Varying a helical minibinder against an archaeal N-acetyltransferase

A loop tyrosine marks this site on an archaeal N-acetyltransferase. Around it lie prolines, a cysteine and a serine, and a neighboring helix offers nonpolar side chains and glutamates.

Target sequence: MPYRFVRARPHRDRLADLRERLDSGEIAGMDPFGEAMTTALDRARFDPETGEAIWVEEDYCSPPLAMERVEVLEDYFEDIAIVEEDVDEIVGWARIEDLPGLWDRVLEDA

Starting binder, 63 residues: PPLTPRERREARVELRHPRRYIEAFWADYQAAVARGDRSPAAQRYRRYHFSNLEQFFEVEALL

Predicted structure:
Amino acid sequence: MPYRFVRARPHRDRLADLRERLDSGEIAGMDPFGEAMTTALDRARFDPETGEAIWVEEDYCSPPLAMERVEVLEDYFEDIAIVEEDVDEIVGWARIEDLPGLWDRVLEDA
Amino acid sequence: PPLTPRERREARVELRHPRRYIEAFWADYQAAVARGDRSPAAQRYRRYHFSNLEQFFEVEALL
Repeated sequence: MPYRFVRARPHRDRLADLRERLDSGEIAGMDPFGEAMTTALDRARFDPETGEAIWVEEDYCSPPLAMERVEVLEDYFEDIAIVEEDVDEIVGWARIEDLPGLWDRVLEDA
Repeated sequence: PPLTPRERREARVELRHPRRYIEAFWADYQAAVARGDRSPAAQRYRRYHFSNLEQFFEVEALL
């Protein structure tokens, strides 16, 4: 199963809107990517040194994440980078487990 | 080297994932064409349709 290791710079003023779309199930209903995207973004971390969101996502699309980038991600993130196209899921998440959660900051600002 | 029997079986199951993207991108492209949308964003749907089709055939060729 291919897992992508992803970095992207969020539009921080738009993250609350993205969270609402994730919570409502709107994004989860976007076939074929919506469930995988929701699962990955729910666990996303934030690197305060670089200002980037970082996550691991199961993805079968070619090029990586292409559909969800066009449909959703490009509205909320800049400089989306697929750092590794095929990472072990556990290894990928372990690399960023010490970072704060992406959504922790959004809740503090709300 | 050739795929083992187990690897062939797994590859056949995995072909359903690129097939879903092949269909989804084409549907989005056809909807864009129907509304007269010739923008670069609409052309990305067409390009990505063929990208997933190529991935499908690359895997299929191993079977």

All structures and binding effects here are computed, so experiments might show something different. Mutations are always in the binder, and each step builds on the best design so far.

Step 1. What happens on changing tyrosine 21 to leucine and arginine 44 to phenylalanine? Tyr21, on the binder's first helix, touches target Pro32, Tyr60, Cys61 and Met67. Arg44, on the second, meets target Val70 and forms a salt bridge with Glu74.

Prediction: The variant scores far below the start and cannot be placed reliably. Losing the ring, the charge pair or both may be responsible.

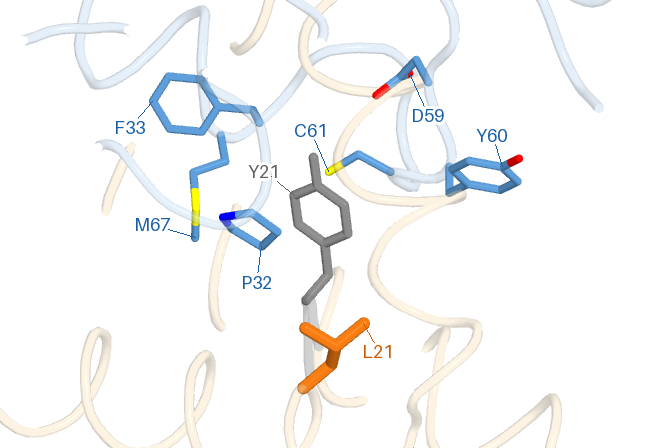
Tyrosine 21 to leucine is overlaid on the earlier pose near target Pro32, Tyr60 and Met67, with the old side chain gray, the new orange and target residues blue. Dashes in these pictures mark polar contacts in a single prediction; the text counts only contacts that most of the models share.

Step 2. What about arginine 44 to methionine with tyrosine 48 to asparagine? Arg44 pairs with target Glu74, while Tyr48 lies against target Pro63, Ala66 and Val70.

Prediction: Predicted affinity is lower than the start's, and the pose is uncertain. Methionine lacks the charge and asparagine covers less nonpolar surface, so either could contribute.

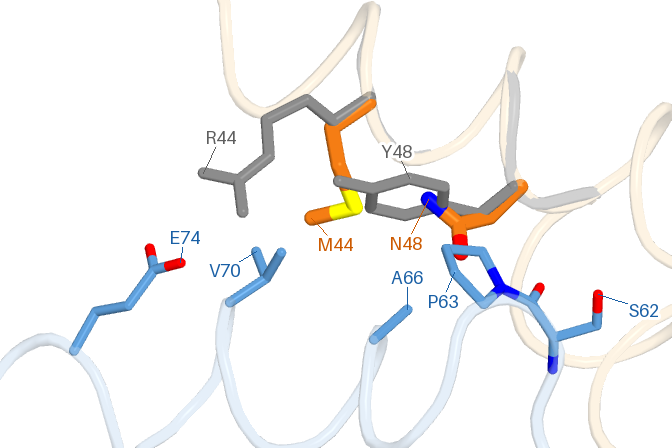
Arginine 44 to methionine and tyrosine 48 to asparagine are overlaid on the earlier pose near target Pro63, Val70 and Glu74.

Step 3. How do arginine 20 to glutamine and arginine 44 to alanine fare? Arg20 rests on target Pro32, and Arg44 reaches target Val70 and Glu74.

Prediction: The pair underperforms the start in silico, with no dependable pose. Losing Arg44 is a recurring suspect, but it never changes alone.

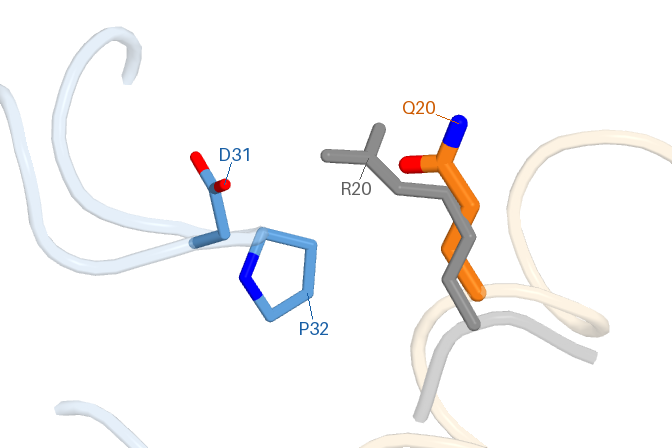
Arginine 20 to glutamine appears beside target Asp31 and Pro32.

Step 4. What does alanine 41 to arginine do? Ala41, on the second helix, makes no consistent target contact.

Prediction: Modelled affinity is far lower than the start's. No reliable pose emerges, so contacts cannot explain why.

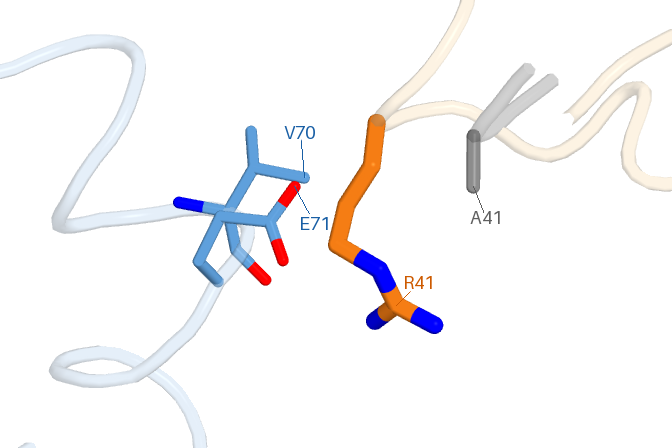
Alanine 41 to arginine is overlaid on the earlier pose near target Val70 and Glu71.

Step 5. What follows from asparagine 52 to aspartate? Asn52 sits against target Ser62 and hydrogen bonds to its backbone.

Prediction: This scores far below the start, with its placement unresolved. Aspartate has a similar shape, so the likely cause is its charge or its lack of a hydrogen bond donor.

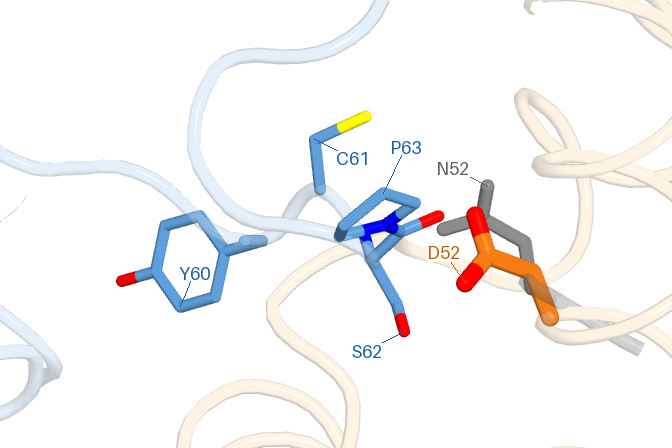
Asparagine 52 to aspartate is overlaid on the earlier pose near target Ser62 and Pro63.

Step 6. How does aspartate 28 to leucine fare? Asp28, on the first helix, lies near the similarly charged target Glu71.

Prediction: It greatly outperforms the start in silico and is carried forward. Leu28 settles against target Met67, probably replacing repulsion with a nonpolar contact.

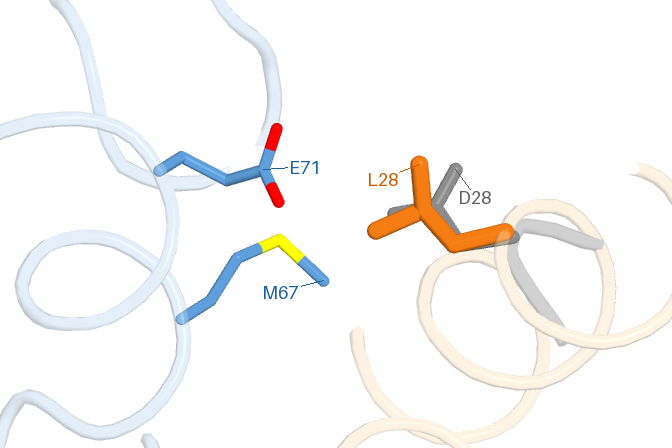
Aspartate 28 to leucine appears with target Met67 and Glu71.

Step 7. Binder Arg20 leans on target Pro32. What does arginine 20 to phenylalanine do?

Prediction: Computed affinity is far lower than for the best design so far. Phe20 touches target Asp31 and Pro32, but binder Ala24 loses contact with target Pro32 and Met67. The rigid ring may displace the helix, and may suit acidic Asp31 less than arginine does.

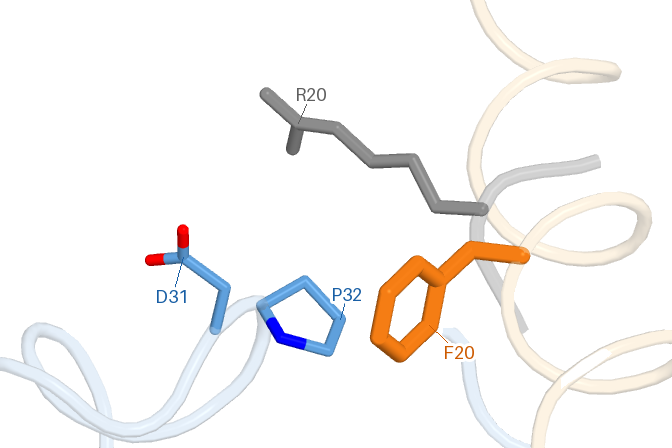
Arginine 20 to phenylalanine appears with target Asp31 and Pro32.

Step 8. What about arginine 20 to valine with tyrosine 21 to leucine? Both original residues touch target Pro32, and Tyr21 also reaches Tyr60, Cys61 and Met67.

Prediction: The variant scores far below the best design so far and has no trustworthy pose. Both Leu21 variants fall steeply, suggesting that the ring matters, though neither isolates it.

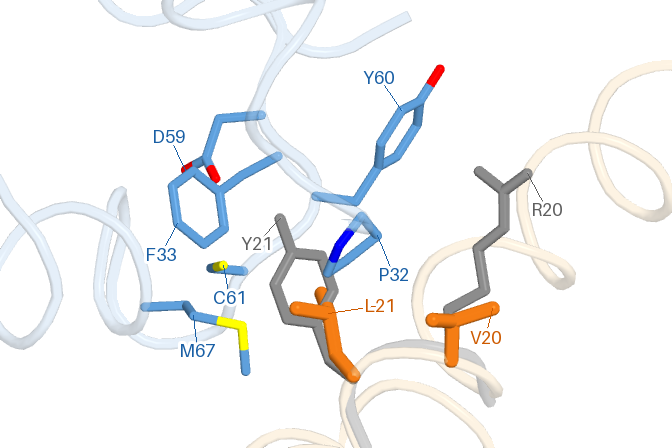
Arginine 20 to valine and tyrosine 21 to leucine appear with target Pro32, Tyr60 and Met67.

Step 9. How does alanine 41 to arginine fare alongside glutamine 55 to alanine? Ala41 has no steady partner, while Gln55 touches target Ser62 and hydrogen bonds to the Tyr60 backbone.

Prediction: Predicted affinity is higher, and both mutations are kept. Arg41 meets target Val70, Ala55 only grazes target Ser62, and binder Ser51 loses its hydrogen bonds to that serine. Arg41 alone fares badly in step 4, so its effect may depend on Leu28 or Ala55, or the gain may come from Ala55.

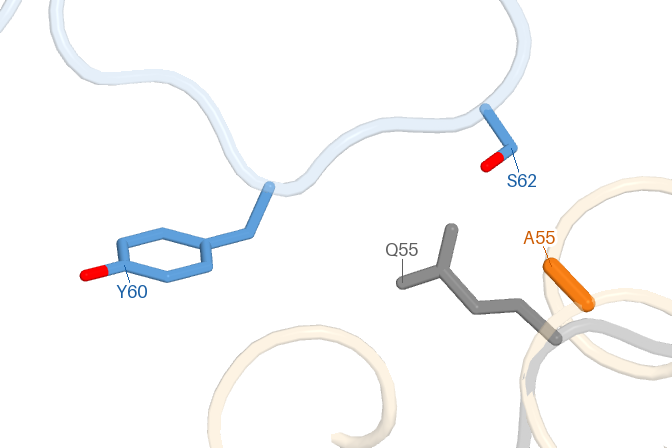
Glutamine 55 to alanine appears with target Tyr60 and Ser62.

Step 10. Binder Pro18, in the first helix, just brushes target Tyr60. What follows from proline 18 to leucine?

Prediction: The variant scores above the best design so far and replaces it. Leu18 also hardly reaches target Tyr60, which gains contact with binder Glu14 and loses it with Tyr21. Removing proline may let the helix form more regularly and reseat.

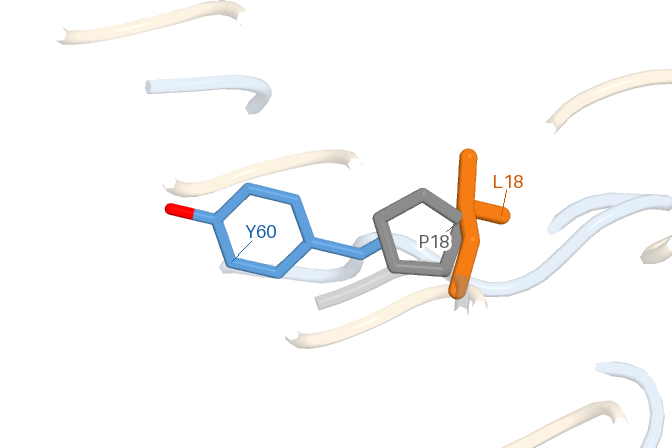
Proline 18 to leucine appears beside target Tyr60.

Step 11. What does valine 13 to methionine do? Val13 rests against target Tyr60.

Prediction: Expected affinity is about the same, so valine stays. Met13 only skims target Met1 and Tyr60, and its extra length apparently adds little.

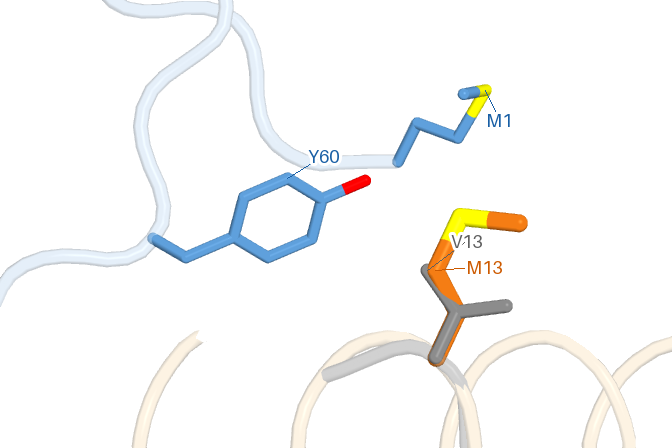
Valine 13 to methionine appears with target Met1 and Tyr60.

Step 12. What about arginine 20 to histidine with arginine 41 to tyrosine? Arg20 touches target Pro32, and Arg41 now forms a salt bridge with target Glu71.

Prediction: The pair underperforms the best design so far in silico. His20 still meets Pro32, while Tyr41 lies on target Val70 without the salt bridge. Binder Ala24 loses Pro32, and Ser51 regains a hydrogen bond to the target Ser62 backbone. Removing positive charges near acidic residues plausibly costs more than that bond returns.

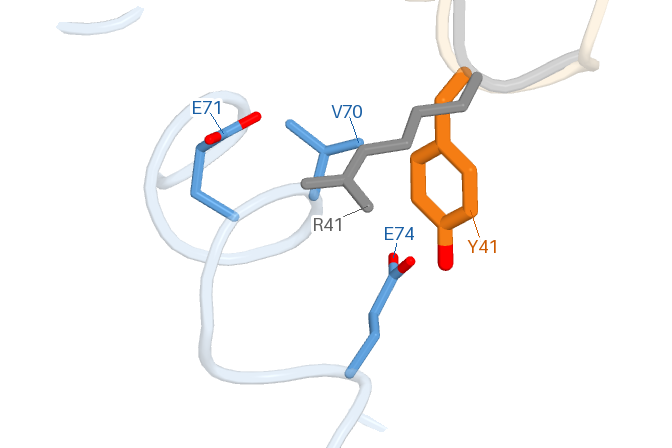
Arginine 41 to tyrosine appears with target Val70, Glu71 and Glu74.

Step 13. How do tyrosine 48 to phenylalanine and asparagine 52 to serine fare? Tyr48 covers target Pro63 and Ala66, and Asn52 both touches and hydrogen bonds to target Ser62.

Prediction: Modelled affinity is far lower, and neither is kept. Phe48 retains those partners and adds target Val70, while binder Tyr21 regains target Tyr60. Ser52 keeps the backbone bond but loses the packing, which may be the costly part.

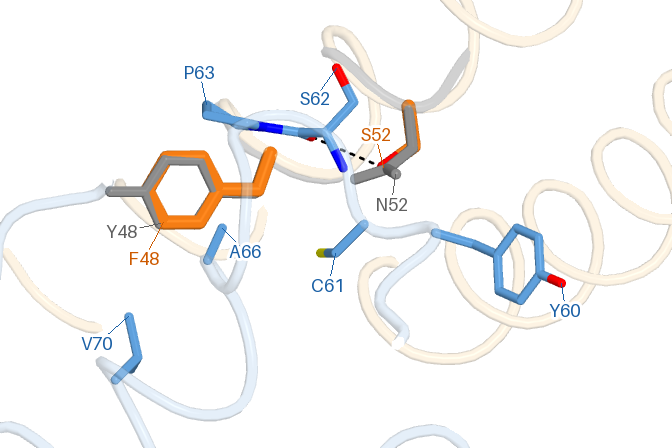
Tyrosine 48 to phenylalanine and asparagine 52 to serine appear with target Ser62, Pro63, Ala66 and Val70.

Step 14. Binder His17 lies against target Tyr60. What does histidine 17 to tyrosine do?

Prediction: It scores about level with the best design so far and is not adopted. Tyr17 keeps the contact, although binder Ala24 loses target Pro32. Either ring seems adequate.

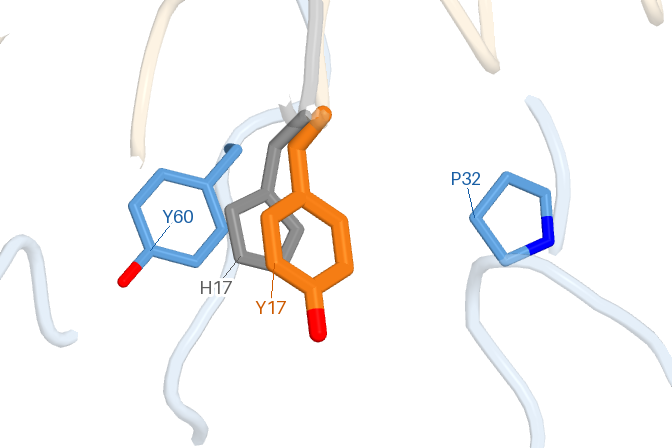
Histidine 17 to tyrosine appears with target Pro32 and Tyr60.

Step 15. What about tyrosine 48 to phenylalanine alone, where the ring covers target Pro63 and Ala66?

Prediction: Computed affinity is essentially unchanged, and tyrosine stays. Phe48 makes the same contacts, so the hydroxyl looks dispensable. This points to Ser52 as the likely cause of the drop in step 13.

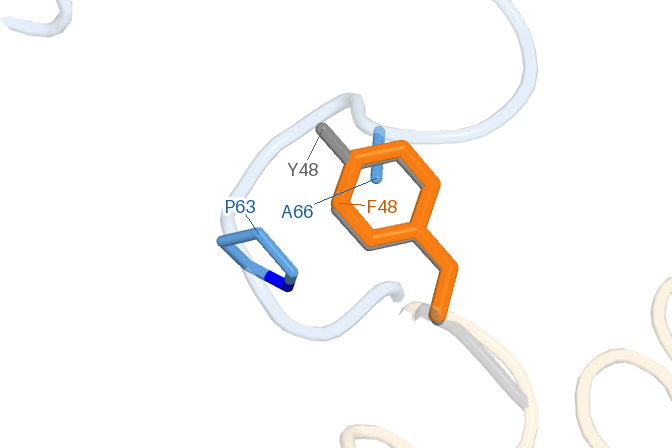
Tyrosine 48 to phenylalanine appears with target Pro63 and Ala66.

Step 16. What follows from alanine 24 to glycine? Ala24 touches target Pro32 and Met67.

Prediction: The two designs perform about equally in silico, and alanine stays. Gly24 has only a faint contact with Met67, suggesting that the methyl group contributes little.

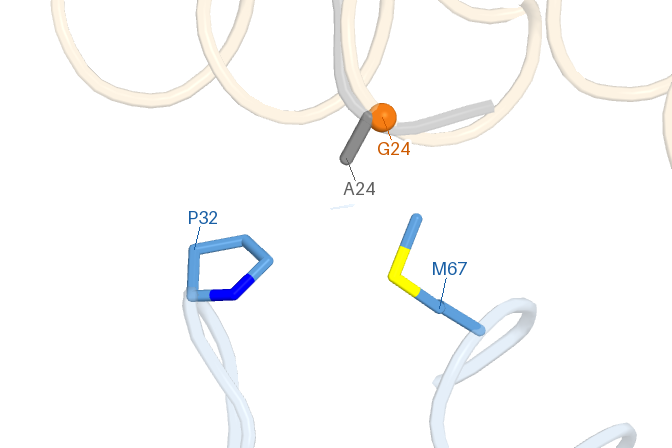
Alanine 24 to glycine appears with target Pro32 and Met67.

The best design overall, from step 10, carries Leu18, Leu28, Arg41 and Ala55. It scores far above the start, and its interface is modelled with confidence.

Final sequence: PPLTPRERREARVELRHLRRYIEAFWALYQAAVARGDRSPRAQRYRRYHFSNLEAFFEVEALL

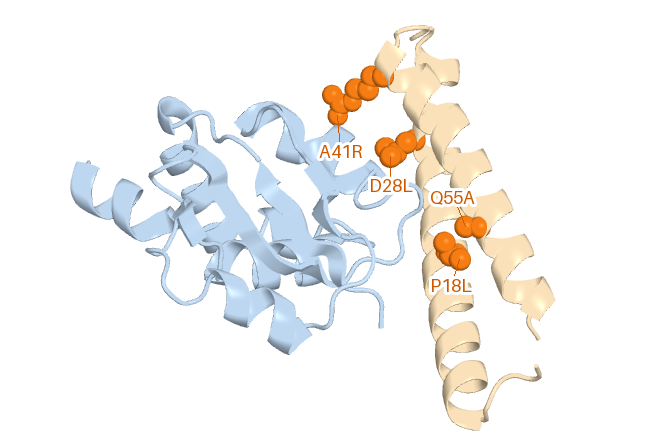
The final complex shows the target in pale blue and the binder in pale orange, with side chains that differ from the start as orange spheres.

On the binder's first helix, the predictions favor aromatic Tyr21 and Phe25 against target Cys61 and Met67, arginine at 20 beside target Pro32, and histidine or tyrosine at 17 against target Tyr60. They prefer leucine to proline at 18, and strongly prefer it to aspartate at 28, near target Glu71.

On the second helix, they favor an aromatic ring at 48 over target Pro63 and Ala66, and asparagine's neutral amide at 52 against target Ser62. Binder Arg41, kept together with Ala55, pairs with target Glu71, which also hydrogen bonds to binder Tyr45, while Arg44 pairs with target Glu74. Support for Phe25 and Tyr45 comes only from modelled contacts. The predictions argue against phenylalanine at 20 and aspartate or serine at 52 and, from paired mutations only, against giving up Tyr21 or Arg44.